# Fitting a minibinder to the ATP-binding domain of SrmB

On the ATP-binding domain of SrmB, an RNA helicase from Escherichia coli, an exposed strand runs into a glycine-rich loop beside a group of helices. A 63-residue minibinder covers this surface, pairing a strand with the target's and laying two helices alongside it.

Target sequence: IPPALDGRDVLGSAPTGTGKTAAYLLPALQHLLDFPRKKSGPPRILILTPTRELAMQVSDHARELAKHTHLDIATITGGVAYMNHAEVFSENQDIVVATTGRLLQYIKEENFDCRAVETLILDEADRMLDMGFAQDIEHIAGETRWRKQTLLFSATLEGDAIQDFAERLLEDPVE

Starting binder: SSSSSSRLIITVADDEEVEPLVEPAIRLLGLLAASGDPEERREIREQLQEVWLAFVGEIRDEQ

Predicted structure:
Amino acid sequence: IPPALDGRDVLGSAPTGTGKTAAYLLPALQHLLDFPRKKSGPPRILILTPTRELAMQVSDHARELAKHTHLDIATITGGVAYMNHAEVFSENQDIVVATTGRLLQYIKEENFDCRAVETLILDEADRMLDMGFAQDIEHIAGETRWRKQTLLFSATLEGDAIQDFAERLLEDPVE
Amino acid sequence: SSSSSSRLIITVADDEEVEPLVEPAIRLLGLLAASGDPEERREIREQLQEVWLAFVGEIRDEQ
């Protein structure tokens, strides 16, 4: 059984591209198919990205990889079809890909349920830090404290800022 | 978790190495979604592992 597919946390170095998203989407999709739920519910996989453009690209990749499955993928971003996000919350969603700000807004408004999230994935984490999203991400991580796995992907893993950030996110909460 | 947990450090392969594997991945995920046979599912998971390992260029445990 491969280490990544046994639910371990992952710190990944990846430039932009198809390989990066497949590296985190395959374990997530396999997990959902290995442990299907019988009842519709809130998302089990949450993917955070720095921009709307990347969120849409990741969503498109996930839908392509999952096109022969019954898994539901949704996207939450700022500035696009804001009123349509309410439809996401009324139905089953297995994977949600989101920009941090809009998602945090929905969490604070109690319009997004984080309690079923099993895997939190951060894509382009160095860029999210550069854009000042560290505190927002840590808030979302706190709302998903029951998760079993965190994956963090970044173009570079060198540097104290990204390493310190990863240490805070990849450590289990204290009970 | 505790201090006994380790994390994986991976480096993702180039897009040219990954592109030919996208269709096999799509097929394997579909087969996994449709299979109810435990042995067949195990074989599919092993193949998905092989595809995933080709997506990642390097894997090491953080020590």

All structures and effects on binding described here are computed predictions, not measurements. Each step is compared with the working design, the best so far, and its substitutions are carried forward only where stated. Residues belong to the binder unless marked as the target's.

## The rim and the glycine-rich loop

Step 1 is Phe55Gln/Asp61Val. Phe55, on the second helix, rests against target Ala22 and Leu26, while Asp61 forms a salt bridge with target Arg8. The pair is predicted to be neutral. Gln55 trades the leucine contact for a hydrogen bond to the backbone of target Ala23, and Val61 gives up the salt bridge. Gains and losses may cancel, or each may matter little.

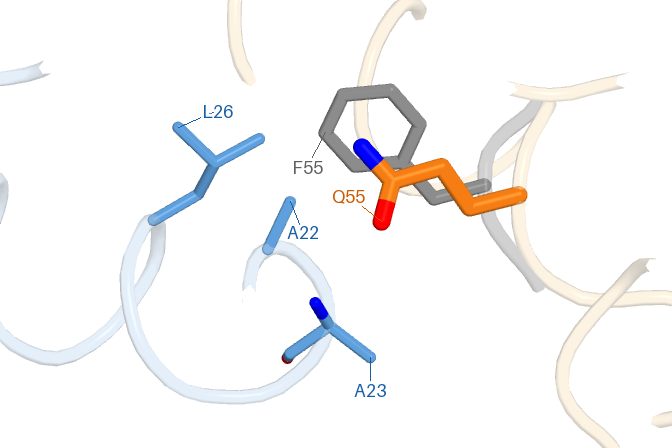
Phe55Gln, with the old side chain in gray, the new one in orange and target Ala22, Ala23 and Leu26 in blue. Here and below, any dashes link polar atoms that lie close in one sampled model; a bond that most other predictions lack is treated as absent in the text.

In step 2, Arg41Glu reverses the charge of a residue that forms a salt bridge with target Asp34 and hydrogen-bonds to the backbone of target Leu33. The predicted effect is neutral. Glu41 makes no lasting contact, which suggests that these polar links add little, as is common where water competes for them.

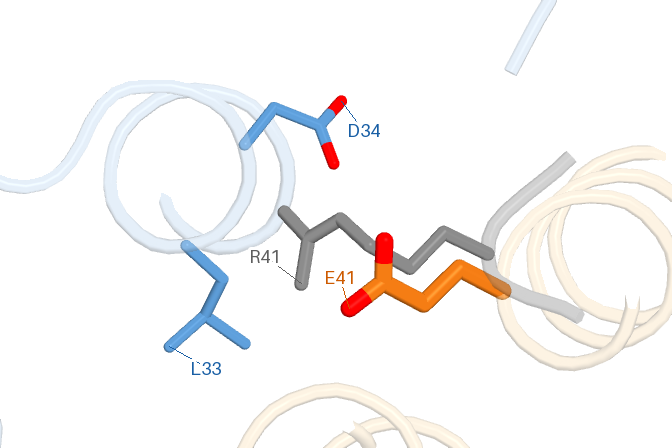
Arg41Glu beside target Leu33 and Asp34.

Step 3, Asp15Glu, lengthens a residue that touches target Gly17 and hydrogen-bonds to the backbone of target Thr18 and Gly19. It is predicted to be beneficial and joins the working design. The main chain of Glu15 now bonds to that of target Gly17, Ala13 does likewise with target Gly19, and Val12 reaches target Thr18. The longer side chain may free the two backbones to meet directly.

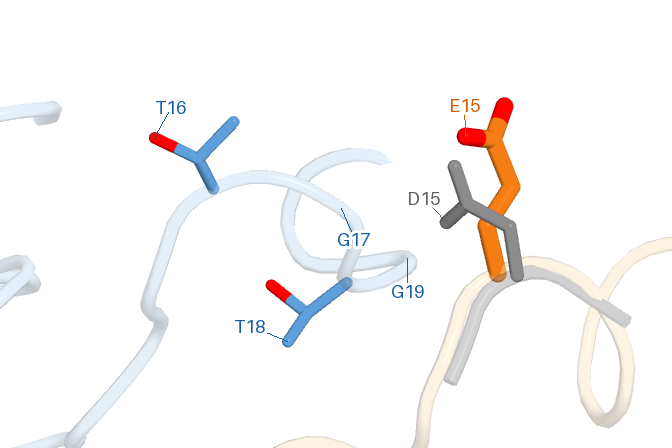
Asp15Glu at the target loop from Thr16 to Gly19.

## The paired strand and its neighboring helices

Step 4 combines Ile10Ser/Leu48Tyr. Ile10 pairs with the target strand and nestles against target Val10 and Phe153, while Leu48 meets target Leu26 and Gln30. The combination is predicted to be strongly deleterious. The binder shifts and Ser10 only grazes target Ser13, though Tyr48 keeps leucine's contacts and adds a hydrogen bond. Loss of a hydrophobic anchor is a plausible cause, but neither substitution is tested alone.

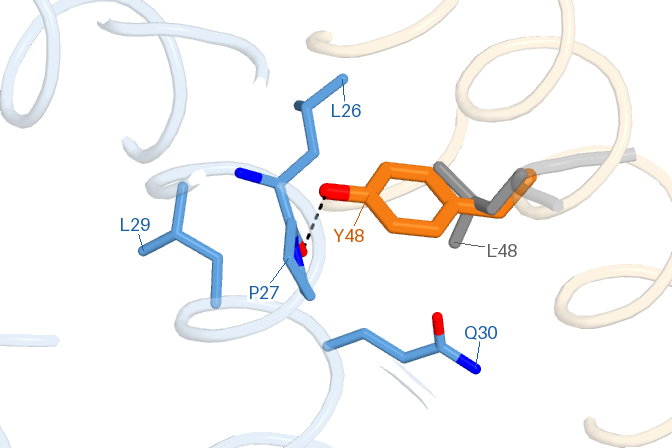
Leu48Tyr among target Leu26, Pro27, Leu29 and Gln30.

Ile26, on the first helix, lies against target Glu64, Leu65 and Lys67. Step 5 makes it aromatic with Ile26Tyr, and the prediction is deleterious. The tyrosine adds contact with target His68 and a hydrogen bond to target Lys67, but Ala13 and Glu15 lose their backbone bonds to the loop. Accommodating the ring may displace the start of the helix.

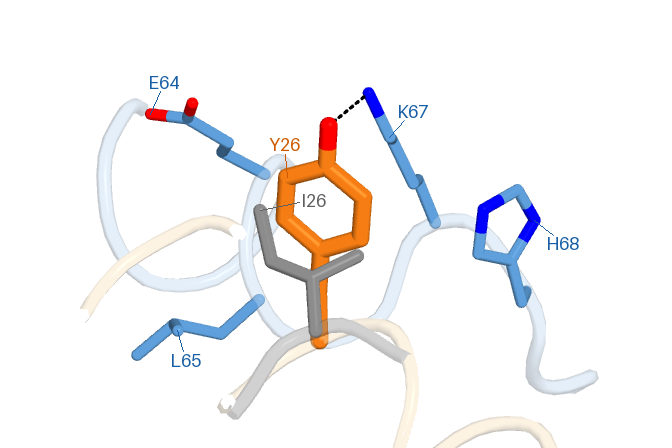
Ile26Tyr against target Glu64, Leu65, Lys67 and His68.

Step 6, Glu15Asp/Arg41Lys, changes the residues bonded to target Gly17 and to target Leu33 and Asp34, respectively. This is predicted to be deleterious. Asp15 hydrogen-bonds to the backbone of target Thr18, the main-chain links to the loop disappear, and Lys41 finds no steady partner. Given steps 2 and 3, the return to aspartate is the likelier cause.

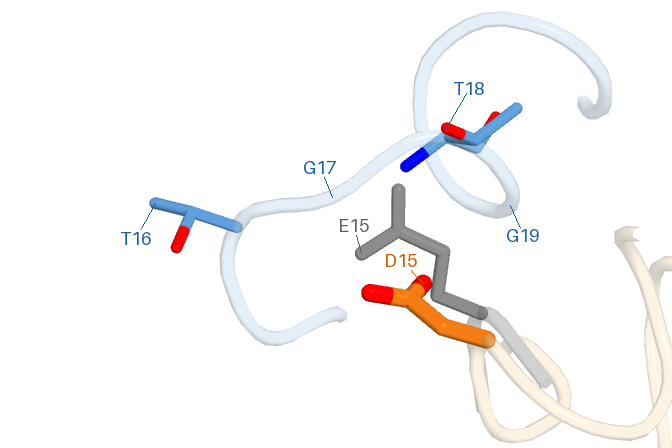
Glu15Asp next to target Thr16, Gly17, Thr18 and Gly19.

Arg7Lys/Leu48Tyr follows in step 7. Arg7 leans on target Asp9 and Leu170, and Leu48 on target Leu26 and Gln30. Together they are predicted to be deleterious. Both new residues keep those contacts, with Lys7 forming a salt bridge to target Glu167 and Tyr48 bonding to the backbone of target Leu26. However, Val18 and Leu29 lose some packing. Tyr48, shared with step 4, may be too bulky here.

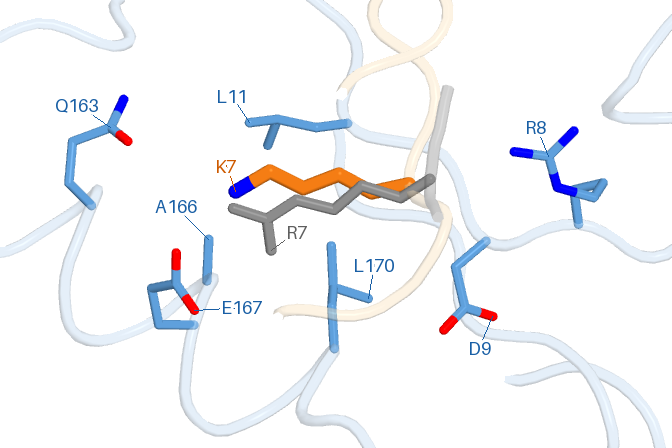
Arg7Lys with nearby target residues, including Asp9, Glu167 and Leu170.

Step 8 is Val18Glu/Asp61Gln, where Val18 sits on target Gly19 and Asp61 pairs with target Arg8. The predicted result is deleterious. Glu18 hydrogen-bonds to the backbone of target Lys20 and Gln61 to target Arg8, but Val12 loses target Thr18 and Gly19, and Ile10 loses target Phe153. The new bonds may not repay the looser fit along the strand.

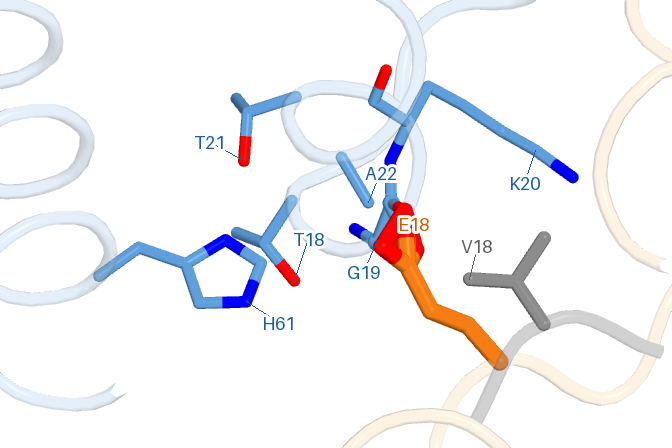
Val18Glu near target Thr18 through Ala22 and target His61.

## Along the two helices

Step 9, Glu50Ala, trims a second-helix residue that has no persistent contact with the target. It is predicted to be neutral. Alanine makes none either, so the interface probably has little stake in this side chain.

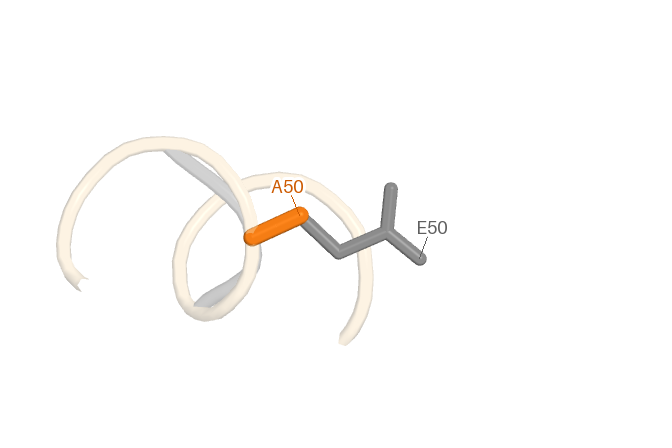
Glu50Ala, with no target residue close enough to draw.

Step 10 introduces Ile26Leu/Gly30Leu. Ile26 spans target Glu64, Leu65 and Lys67, and Gly30 just brushes target His68. The pair is predicted to be deleterious. The new Leu30 settles against that histidine, but position 26 keeps only target Leu65, while Leu29 and Ala33 lose target Leu65 and Thr69, respectively. Altered branching, added bulk or both may unseat the helix.

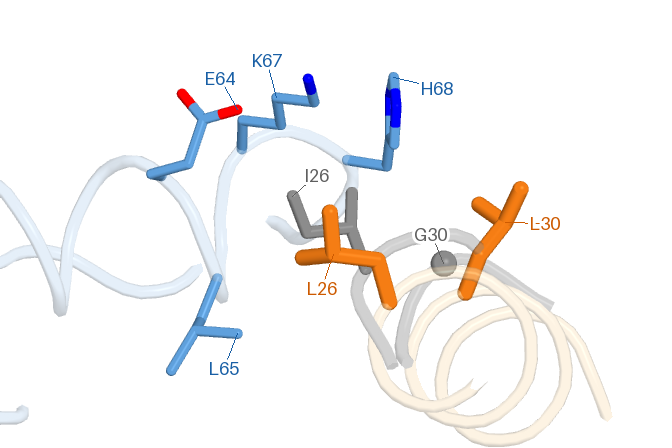
Ile26Leu/Gly30Leu facing target Glu64, Leu65, Lys67 and His68.

In step 11, Val18Gln alone replaces the valine on target Gly19. The substitution is predicted to be deleterious. Gln18 only skims target Lys20 and Ala22, and both Val12 and Ala13 lose contacts with the loop. A compact, nonpolar residue here probably lets its neighbors approach more closely than a long, polar one does.

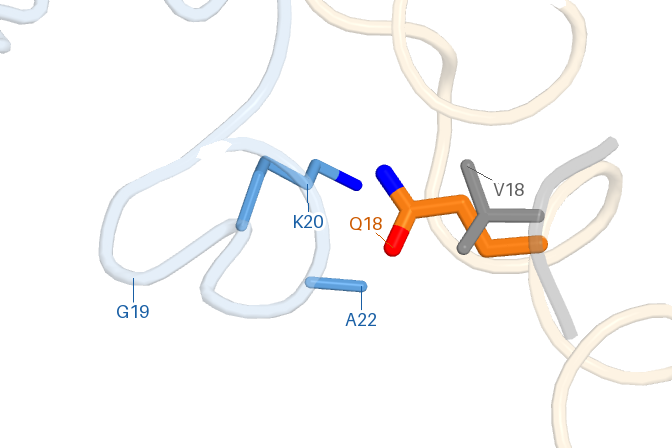
Val18Gln beside target Gly19, Lys20 and Ala22.

Step 12, Val18Lys/Trp52Asn, changes the same valine along with a tryptophan that covers target Ala4, Ala23, Leu26 and Pro27 and bonds to the backbone of target Ala23. The prediction is deleterious. Lys18 hydrogen-bonds to target Gly19, yet Val12 and Ala13 again lose loop contacts. Asn52 exchanges the ring's packing for a hydrogen bond to target Gln30. Either the disturbed loop or the uncovered nonpolar patch could be responsible.

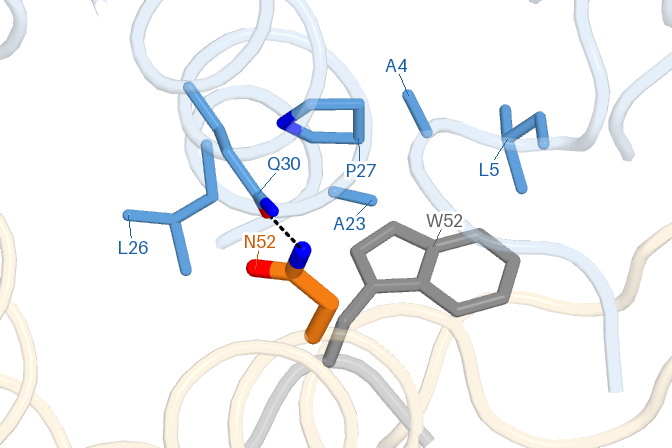
Trp52Asn amid target Ala4, Leu5, Ala23, Leu26, Pro27 and Gln30.

## The strand's entrance and the nonpolar patch

Step 13 makes Ser6Asn, just before the paired strand, where serine hydrogen-bonds to target Arg8. The effect is predicted to be neutral. Asn6 holds the same arginine through a backbone hydrogen bond, so one peripheral link seems to stand in for another.

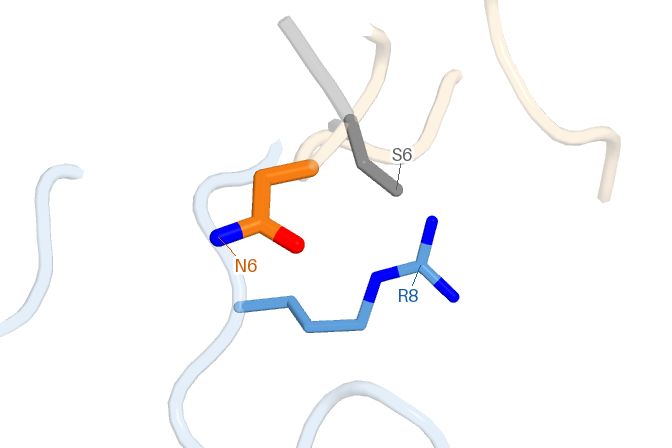
Ser6Asn next to target Arg8.

Step 14 is Leu48Ile/Trp52Leu. Leu48 touches target Leu26 and Gln30, and Trp52 lies across the patch around target Ala23 and Pro27. The pair is predicted to be beneficial, and both enter the working design. Ile48 keeps the same partners, Leu52 fits against target Leu5 and Pro27, and Gln49 moves its hydrogen bond from target Ile1 to target Gln30. These aliphatic side chains may seat the helix better, though their contributions cannot be separated.

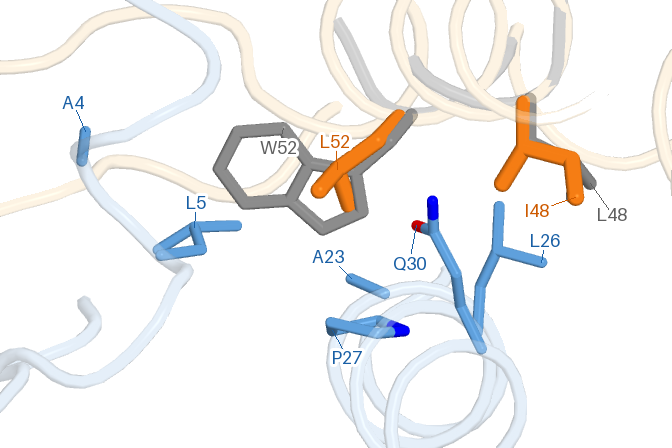
Leu48Ile/Trp52Leu with target Ala4, Leu5, Ala23, Leu26, Pro27 and Gln30.

## The helical faces and the binder's tail

In step 15, Val22Ile/Glu62Gln alters a valine in glancing contact with target Leu65 and a glutamate with no stable partner. The predicted outcome is neutral. Ile22 lightly meets target Ala22 and Leu65, and Gln62 target Leu11 and Gln163, probably too loosely to matter.

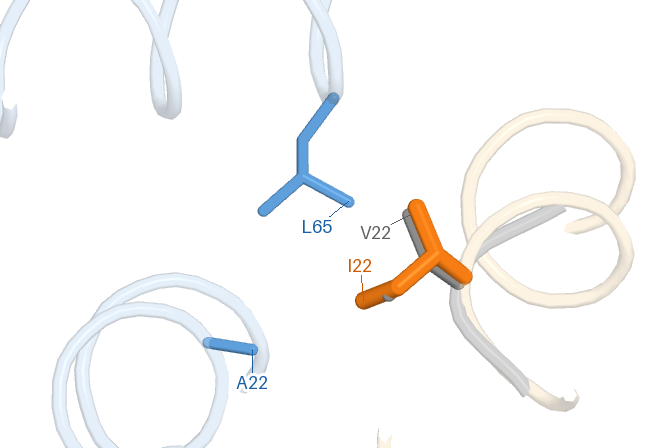
Val22Ile near target Ala22 and Leu65.

Step 16, Ile26Thr, puts a smaller residue against target Glu64, Leu65 and Lys67. It is predicted to be neutral. Thr26 retains the leucine and lysine contacts, and Glu23 gains a salt bridge to target Lys67. Threonine branches at the beta carbon as isoleucine does, so shape may count for more here than hydrophobicity.

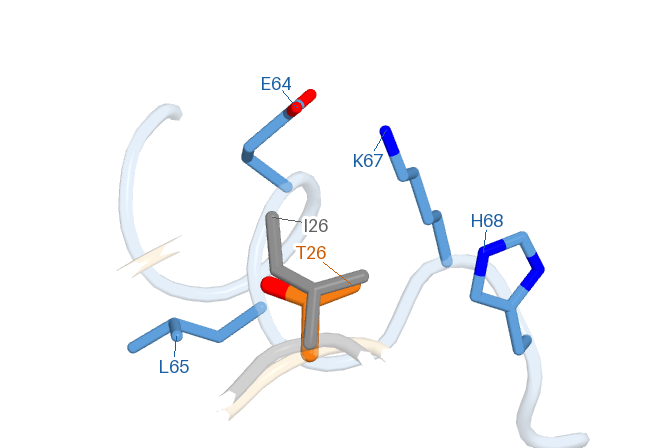
Ile26Thr against target Glu64, Leu65, Lys67 and His68.

Step 17 tests Glu62Gln by itself, at a position with no regular hold on the target. The prediction is neutral. Gln62 is equally unattached, suggesting that this charge is dispensable.

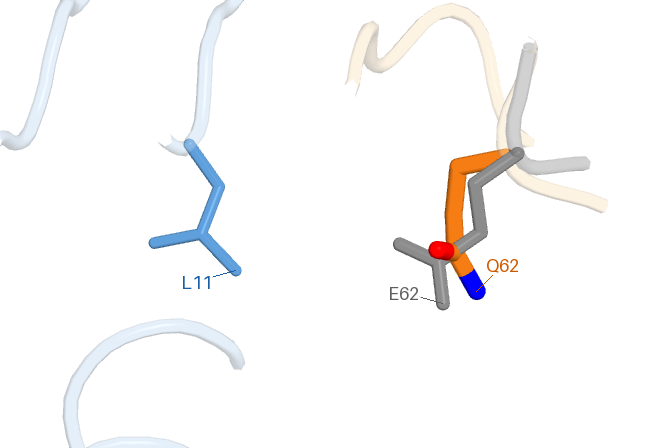
Glu62Gln with target Leu11.

Step 18 pairs Thr11Ser/Ile26Tyr. Thr11 only just reaches target Ser13, while Ile26 rests on target Glu64, Leu65 and Lys67. The combination is predicted to be strongly deleterious. Ser11 keeps its faint contact and Tyr26 adds target His68, so the contacts do not explain the large drop. Step 5 casts suspicion on tyrosine, but serine, a poorer strand former than threonine, may contribute.

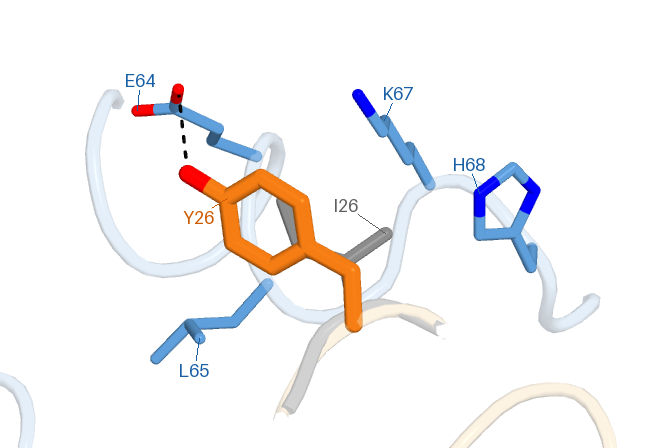
Ile26Tyr beside target Glu64, Leu65, Lys67 and His68.

Step 19 is Gln49His/Leu52His. Gln49 hydrogen-bonds to target Gln30, and Leu52 contacts target Leu5 and Pro27. Together they are predicted to be neutral. His49 loses that bond, while His52 spreads onto target Ala4, Ala23 and Leu26 as well, bonding to the backbone as tryptophan did. The wider coverage may offset the loss.

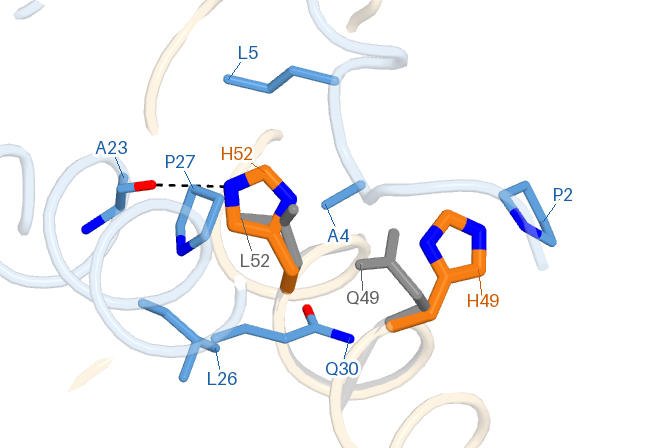
Gln49His/Leu52His among target Pro2, Ala4, Leu5, Ala23, Leu26, Pro27 and Gln30.

## The whole interface

The best design is the one from step 14. It carries Asp15Glu/Leu48Ile/Trp52Leu, has a confidently modelled interface and is predicted to bind far better than the start.

Final binder: SSSSSSRLIITVADEEEVEPLVEPAIRLLGLLAASGDPEERREIREQIQEVLLAFVGEIRDEQ

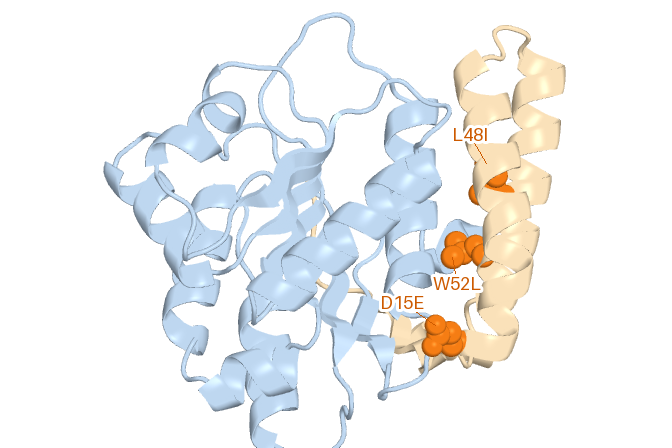
The final complex, with the target in pale blue, the binder in pale orange and side chains that differ from the start as orange spheres.

The predictions favor a binder that pairs with the target strand through Leu8, Ile10 and Val12, with hydrophobic side chains against target Val10 and Phe153. At the glycine-rich loop they favor close backbone contact, supported by glutamate over aspartate at position 15 and a compact valine at 18.

On the first helix, they favor a beta-branched isoleucine or threonine at 26, next to Leu29 and its cluster of target leucines. On the second, isoleucine at 48 with leucine at 52 suits the patch around target Leu26 and Pro27, although histidines at 49 and 52 are tolerated together. Positions 6, 41, 50 and 62 accept the substitutions tried there alone.

They weigh against long polar residues at 18 and tyrosine at 26. With less certainty, because these appear only in combinations, they also disfavor serine at 10, leucines at 26 and 30, tyrosine at 48 and asparagine at 52. Above all, they discourage gaining a local hydrogen bond at the cost of the close fit along the target's strand and loop.